Target, a DUF4272 domain-containing protein: MIASTQTRLKQHGLEVESLPEVEEIFPIQFREPIELARRTLALHALLGVIFHPQPKEVSEWLSAENFLHELTDRERWAFSITELPEEEMLWKQAAMQTNLLTWRAESLYVLLWASGEISSLLGPDERMEGSLIAECLPALGEPVQPFIQKAEMRPRREILAELHYYFVLNHIAEEIYEQSGESIDGLEPMVVGERLYALHWIACAGQSKWDADEE

Starting nanobody, numbered sequentially along its chain: QVQLVETGGGLVQAGGSLRLSCVASGGISIIFGMGWFRQAPGKERDFVAGIIVENSKTYYQDSVKGRFTISRDNAKNTVYLQMNSLKPEDTAVYYCKAFPGGSPRNRDVYDVWGRGTLVTVSS

Predicted structure:
């Protein structure tokens, strides 16, 4: 997978002669497929409360499915808008639509790929679009158990190859920015960062907890 | 951290006007929304008006629509509340609120409040 990472970095004009193995960088410990499915649904619900025209329906869905305990404190904060008077709720929802929290859509995209729902990832120069994932997820208000019960994970080696690539790409992009203030053309830092975040969470269970820095 | 300072409160006769200002300062990297709340004696703090930084879209409590206008000066991180046709029922302490943003990985969920400015509307 080092050679694969080197080849993909060349597509961004980056030449790297020596790289550590992914196992030298990270203490590998994979999440279970059911954990991926539950985290996927939590992010689906989060983006639902941010974008759905009737955000209270998303909150009611989670209650009916007994899913509230899967939310992190940051995600519960987002859902708290459903308890507000209508105009205040709409104001805060609209503010969240411009908030950096919407970039979780890229993490959601990776989780769906890792669980086998999506066959391939777009390059880091392309944002995911909602149409790529809409068919993979239960409609808001529908039972979640079928999605959880079919939980699978693609081959671990494929996930590790992406983790290695995104880690190295993110590291180089950060070093270039720190040294010169410049960015790599065609790369969106939030896309790279959010995809790396999900990949790390999947493959490094002993080292990662979703939203752990919210305290 | 972000600090908010409200000015422009005071005493005014019913039917009069006031303009409130709120200046945001401190270690703000991104603010997504700014708004005004008010608290009358013995009551909970209520939403009055809000504005979205990115597109300037505005939101109003029903009781103030048509009388109050929220606006923003992007260059100064300042939000205004123009209050016209004031009624005794508008008497309250008015609070500015900011909805600051950050990384999806950082804790930035706490809303920031100003100290408040008293508005008294006499009959």
């Amino acid at each position: 997978m080092i050679a694969s990472t080197q080849t993909r970095l060349k597509q961004h004009g980056l030449e790297v002669e020596s790289l550590p193995e992914v196992e030298e960088i990270f203490p590998i410990q994979f999440r279970e497929p059911i954990e991926l499915a539950r985290r996927t649904l939590a992010l689906h619900a989060l983006l639902g409360v941010i974008f759905h025209p009737q955000p209270k329906e998303v909150s009611e869905w989670l209650s009916a499915e007994n899913f509230l305990h899967e939310l992190t404190d940051r995600e519960r904060w987002a859902f708290s808008i459903t308890e507000l008077p209508e105009e205040e709720m709409l104001w805060k929802q609209a503010a969240m639509q411009t908030n950096l929290l919407t970039w979780r859509a890229e993490s959601l995209y990776v989780l769906l790929w890792a669980s086998g729902e999506i066959s391939s990832l777009l390059g880091p120069d392309e944002r995911m679009e909602g149409s790529l994932i809409a068919e993979c997820l239960p409609a808001l208000g529908e039972p979640v158990q079928p999605f959880i019960q079919k939980a699978e994970m693609r081959p671990r080696r494929e996930i590790l190859a992406e983790l290695h690539y995104y880690f190295v790409l993110n590291h180089i992009a950060e070093e270039i920015y720190e040294q010169s203030g410049e960015s790599i053309d065609g790369l969106e830092p939030m896309v790279v960062g959010e995809r790396l975040y999900a990949l790390h969470w999947i493959a490094c269970a002993g080292q990662s907890k979703w939203d752990a820095d919210e305290e | 951290q972000v600090q908010l300072v409200e000015t422009g409160g005071g005493l005014v006769q019913a039917g009069g006007s006031l303009r409130l200002s709120c200046v945001a300062s401190g270690g703000i990297s991104i603010i997504f929304g700014m708004g005004w709340f008010r608290q009358a004696p013995g009551k909970e703090r209520d939403f009055v008006a809000g504005i979205i930084v990115e597109n300037s879209k505005t939101y109003y409590q029903d009781s103030v629509k048509g009388r109050f206008t929220i606006s923003r000066d992007n260059a100064k991180n300042t939000v205004y509340l123009q209050m016209n046709s004031l009624k005794p029922e508008d008497t309250a302490v008015y609070y500015c609120k900011a909805f600051p943003g950050g990384s999806p990985r950082n804790r930035d969920v706490y809303d920031v409040w100003g100290r408040g400015t008293l508005v008294t509307v006499s009959s």

All structures and changes in binding described here were computed, and none was checked by experiment.

## Variant 1: P104, R105, N106 and V109

The CDR3 variant P104->W, R105->K, N106->Y and V109->M was predicted to bind far less strongly than the starting design, which remained the baseline. Binder P104 had nestled against target L100, L101, R104, M190 and E194, whereas tryptophan kept only a backbone hydrogen bond to target R74. The other substitutions weakened or removed contacts with target R74, W77 and Y197, so the loss could not be assigned to one position.

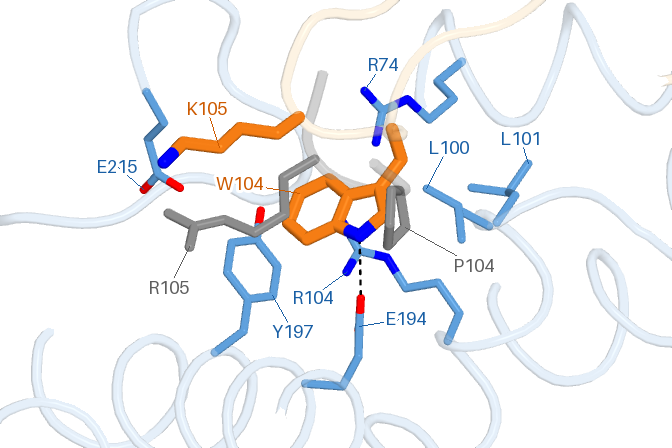
P104->W and R105->K, with old side chains in gray, new ones in orange, and target residues including R74, L100 and Y197 in blue. In every panel, a dashed line is a polar contact in that particular model; only those that persist from model to model count as bonds in the text.

## Variant 2: G50, Y59, G102 and R105

Together, G50->F, Y59->F, G102->S and R105->L greatly impaired predicted binding. Binder Y59 had rested on target L90, W91 and A94, and binder R105 on target Y197. The variant could not be placed reliably on the target, so there were no new contacts to explain the result.

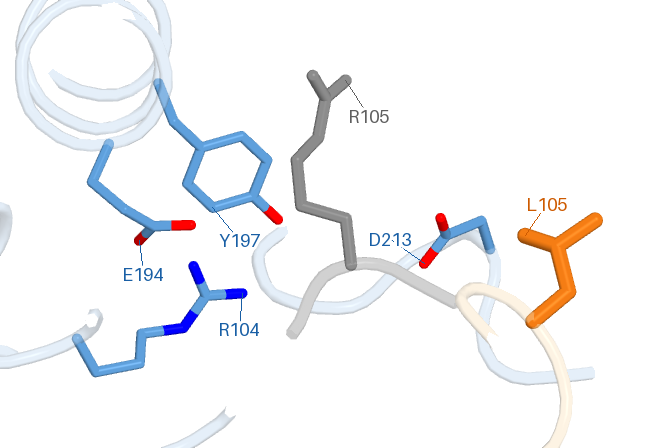
R105->L laid onto the baseline pose, near target R104, E194, Y197 and D213.

## Variant 3: F32, G33, D108 and D111

The F32->T, G33->I, D108->E and D111->Q variant looked like a large step backward in the model and had no dependable pose. It removed the ring that lay against target T98 and N99, as well as the charge that paired with target K92. Either loss may have contributed.

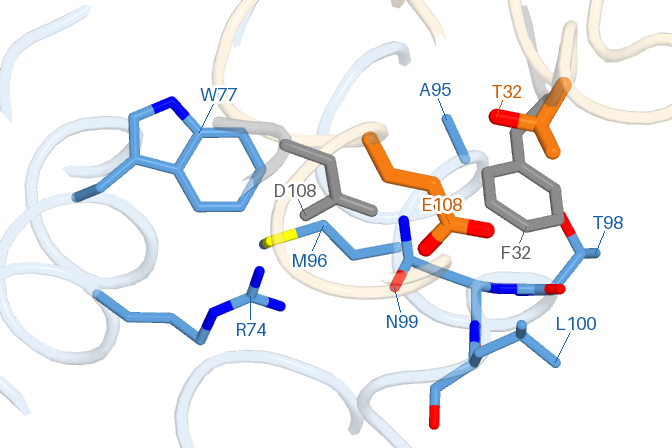
F32->T and D108->E laid onto the baseline pose, near target R74, T98 and N99.

## Variant 4: F32

When F32->K was tried alone, computed binding dropped sharply. No trustworthy complex emerged, but the old contacts suggested a reason: a flexible, charged lysine was probably a poor substitute for a flat, nonpolar ring against target T98 and N99.

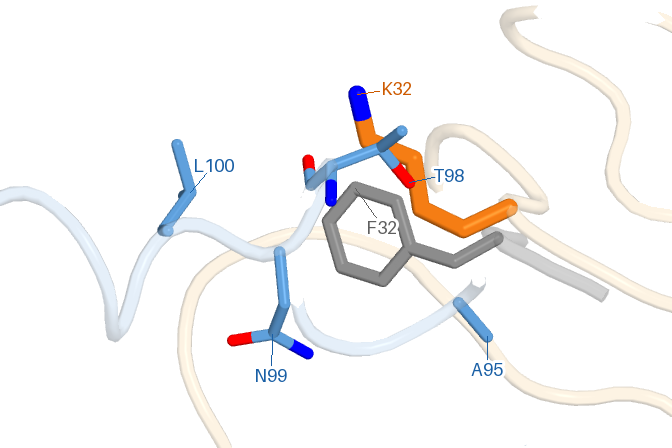
F32->K laid onto the baseline pose, near target A95, T98, N99 and L100.

## Variant 5: I30, F32, G102 and V109

With I30->L, F32->R, G102->R and V109->M in place, the nanobody was expected to bind far more loosely, and its position on the target was uncertain. A positive charge again replaced the ring of binder F32. Arginine may also have been too large to replace binder G102, which had only grazed target L100.

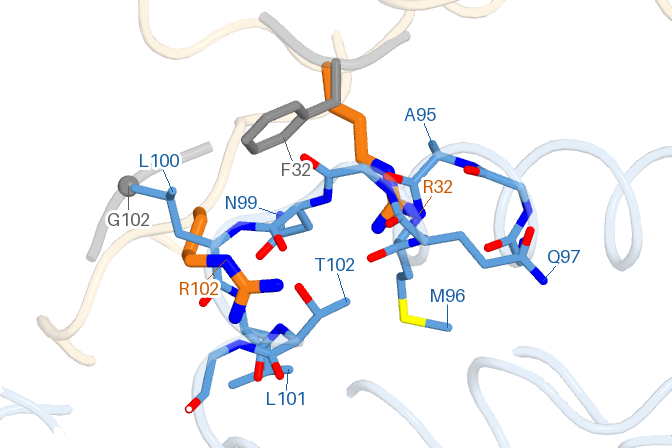
F32->R and G102->R laid onto the baseline pose, along target Q93 to W103.

## Variant 6: G33

The G33->Y variant probably bound far less strongly, according to the model. Glycine had just brushed target W91, while tyrosine pressed against both W91 and A95. However, binder I51 lost its backbone hydrogen bond to target W91, and binder F99 lost contact with target A95 and M96. The added ring appeared to gain its contacts by displacing more useful ones.

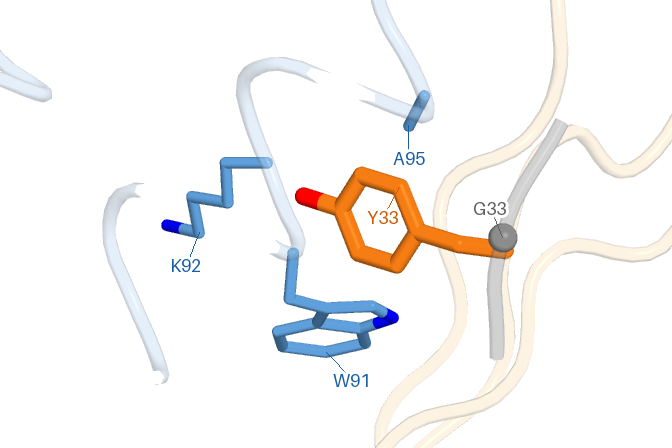
G33->Y beside target W91, K92 and A95.

## Variant 7: F99

F99->L improved predicted binding, and this variant became the baseline. Phenylalanine had lain against target W77, A95 and M96, whereas leucine settled against target W91 and K92. The smaller, branched side chain may have fitted better beside the indole ring and the nonpolar stem of the lysine, both of which the binder already engaged.

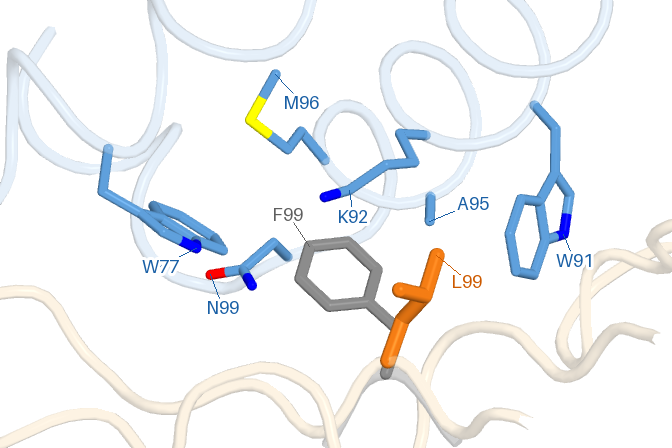
F99->L among target W77, W91, K92, A95 and M96.

## Variant 8: I51, E54, G101 and G102

The I51->Y, E54->Y, G101->T and G102->M variant was a large predicted setback from the new baseline. Methionine reached target R74 and W77, and binder Y54 kept the contact with target T98. Yet binder position 51 lost its backbone hydrogen bond to target W91, and binder F32 came away from target A95 and N99. The new packing apparently did not make up for these losses.

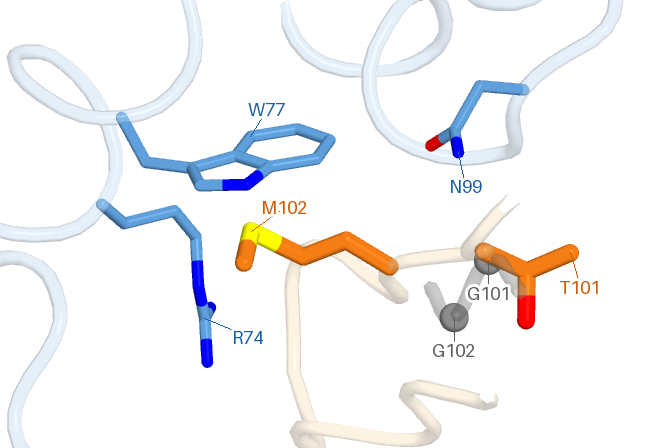
G102->M and G101->T near target R74, W77 and N99.

## Variant 9: F32, I51, Y59 and S103

When F32->W, I51->Y, Y59->W and S103->A were tried, modelled binding fell steeply. Binder W59 touched the same residues as the tyrosine had, but binder W32 kept target T98 while giving up A95 and N99. The salt bridge from binder D111 to target K92 also disappeared. The larger rings may have disturbed the fit, although none was tested alone.

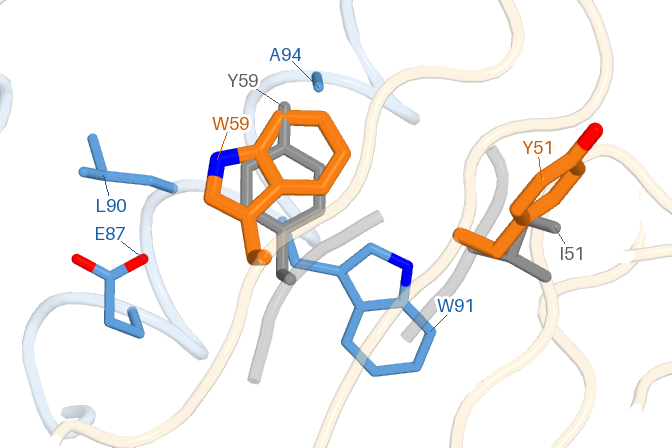
Y59->W and I51->Y near target E87, L90, W91 and A94.

## Variant 10: G33, K97, G102 and P104

Once G33->R, K97->R, G102->N and P104->M were introduced, the nanobody was predicted to hold the target far more loosely. It took a different pose, with the new arginines hydrogen bonding to target Q93 and Q97 and the methionine lying on another patch, around target H44 and W61. These contacts probably reflected the loss of the original fit.

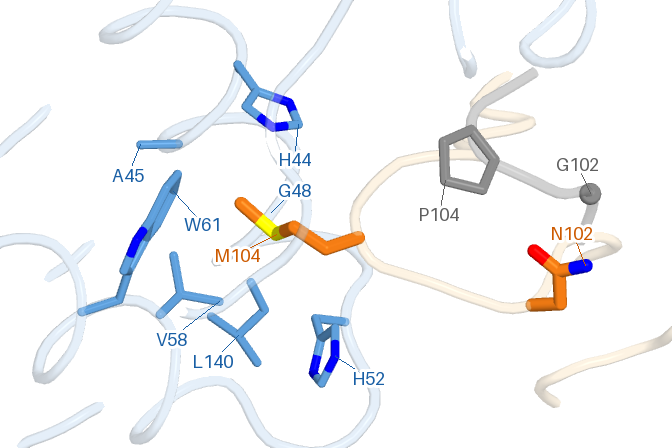
P104->M and G102->N near target H44, H52 and W61, with the old binder laid onto the new pose.

## Variant 11: G33, G35, R105 and D111

The G33->R, G35->P, R105->V and D111->E variant was computed to bind far less strongly and could not be positioned with confidence. Both binder glycines had sat at the edge of target W91. A bulky arginine or a backbone-constraining proline may have been hard to accommodate there, but no contacts were available to confirm this.

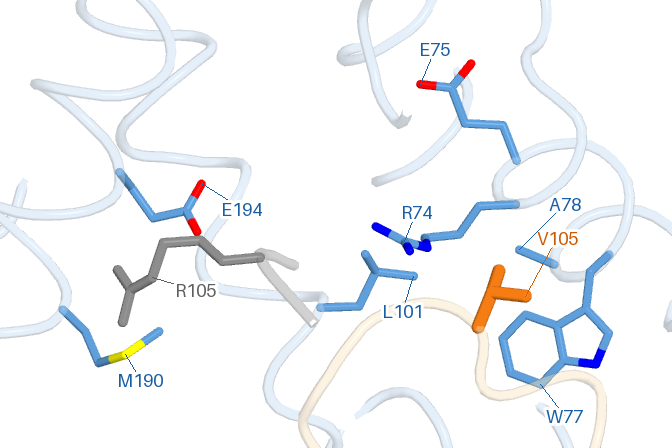
R105->V laid onto the baseline pose, near target R74, W77, M190 and E194.

## Variant 12: P104

P104->D impaired predicted binding. Proline had fitted against target L100, L101, R104 and E194, with backbone hydrogen bonds to target R74 and R104. Aspartate made no lasting contact, and a new backbone hydrogen bond from binder Y60 to target E87 did not compensate. A carboxylate probably suited the leucine surface poorly, and the loop may have missed the rigidity of proline.

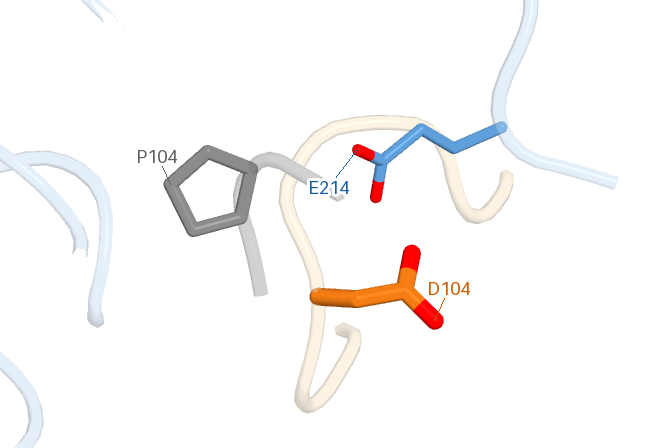
P104->D and target E214, with the old binder laid onto the new pose.

## Variant 13: R107

The R107->Y variant looked much worse than the baseline in the model. Arginine had rested against target E215, at the acidic end of the chain. The pose shifted, and tyrosine instead hydrogen bonded to target H44 and lay against target L47 and I133. The positive charge may have helped to keep CDR3 in place.

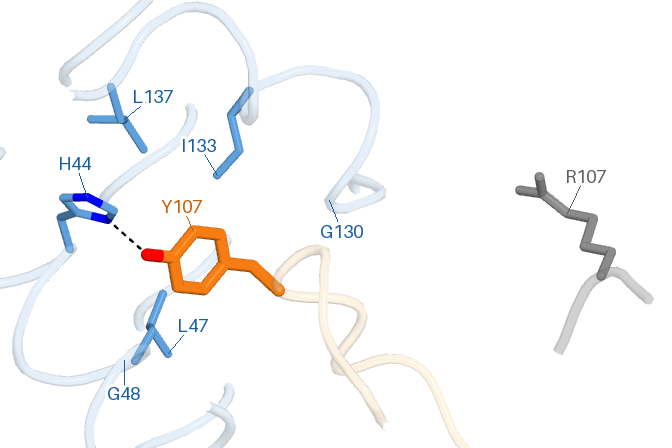
R107->Y near target H44, L47 and I133, with the old binder laid onto the new pose.

## Variant 14: K97, S103, Y110 and D111

When K97->R, S103->N, Y110->F and D111->G were tried, predicted binding declined. Binder F110 preserved the contact with target W77, but glycine abolished the salt bridge to target K92. Binder R97 lost the packing that lysine had made on target W91 while staying near target K92, plausibly leaving a repulsion that the aspartate had offset.

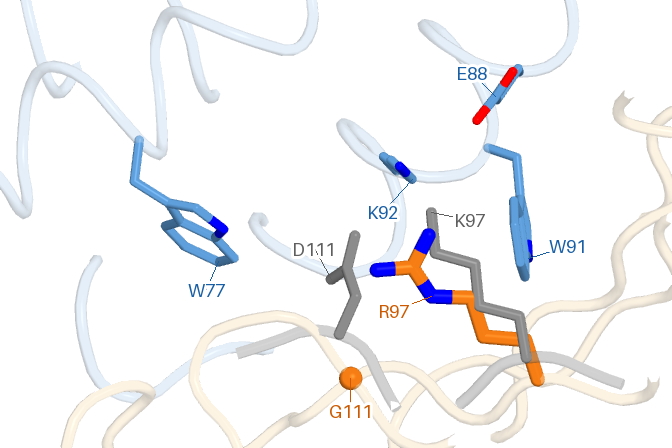
K97->R and D111->G near target W77, E88, W91 and K92.

## Variant 15: M34, P100, V109 and D111

With M34->T, P100->A, V109->E and D111->E in place, the nanobody was predicted to bind more tightly, and all four were carried forward. Binder V109 had made no stable contact in the baseline, whereas glutamate formed a salt bridge with target R74 and lay against target W77, N99 and L101. Binder E111 kept the bridge to target K92 and added a hydrogen bond to target W77.

Binder positions 34 and 100 still had little or no contact, so the glutamates were the likelier contributors, though neither was isolated. The gain came even as binder P104 lost its backbone hydrogen bond to target R74.

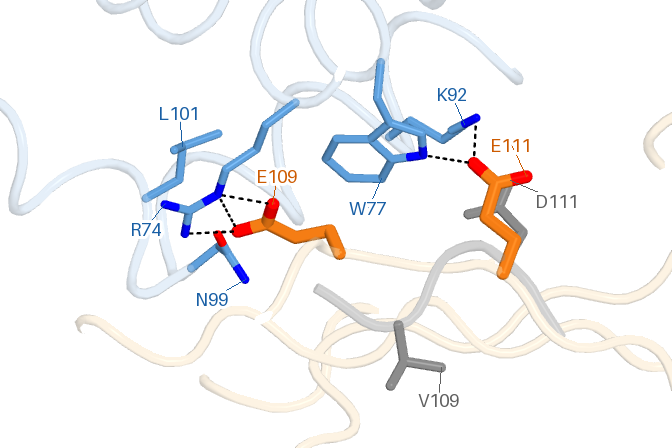
V109->E and D111->E near target R74, W77 and K92, with the old binder laid onto the new pose.

## The resulting design

The best design combined M34->T, F99->L, P100->A, V109->E and D111->E. It had a confidently modelled interface and was predicted to bind far better than the starting nanobody.

Final sequence: QVQLVETGGGLVQAGGSLRLSCVASGGISIIFGTGWFRQAPGKERDFVAGIIVENSKTYYQDSVKGRFTISRDNAKNTVYLQMNSLKPEDTAVYYCKALAGGSPRNRDEYEVWGRGTLVTVSS

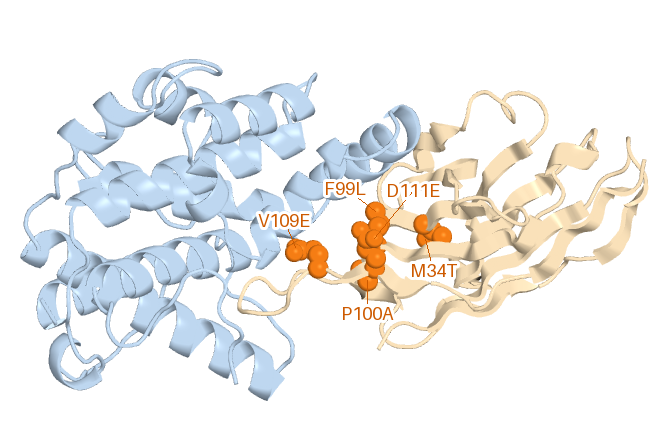
The whole final complex, with the target in pale blue, the binder in pale orange, and side chains that differ from the start as orange spheres.

The predictions favored a binder that surrounded target W91 and its helix with aromatic and aliphatic side chains. Binder F37, F47, I52, Y59 and L99 supplied that surface, supported by a backbone hydrogen bond from I51. Leucine at binder position 99 was the only substitution predicted to help on its own. Phenylalanine was preferred at binder position 32, where it finally met target W77, A95, M96 and N99.

Around this core, the predictions favored complementary charges: binder E109 facing target R74, binder E111 facing target K92, and binder K65 facing target E87. They disfavored a bulky residue at binder G33, a positive charge at F32, aspartate at P104 and tyrosine at R107. Every variant that replaced binder G102 or removed the acid at position 111 also fared worse, though always alongside other substitutions. Added bulk was best avoided wherever it disturbed the existing hold on target W91.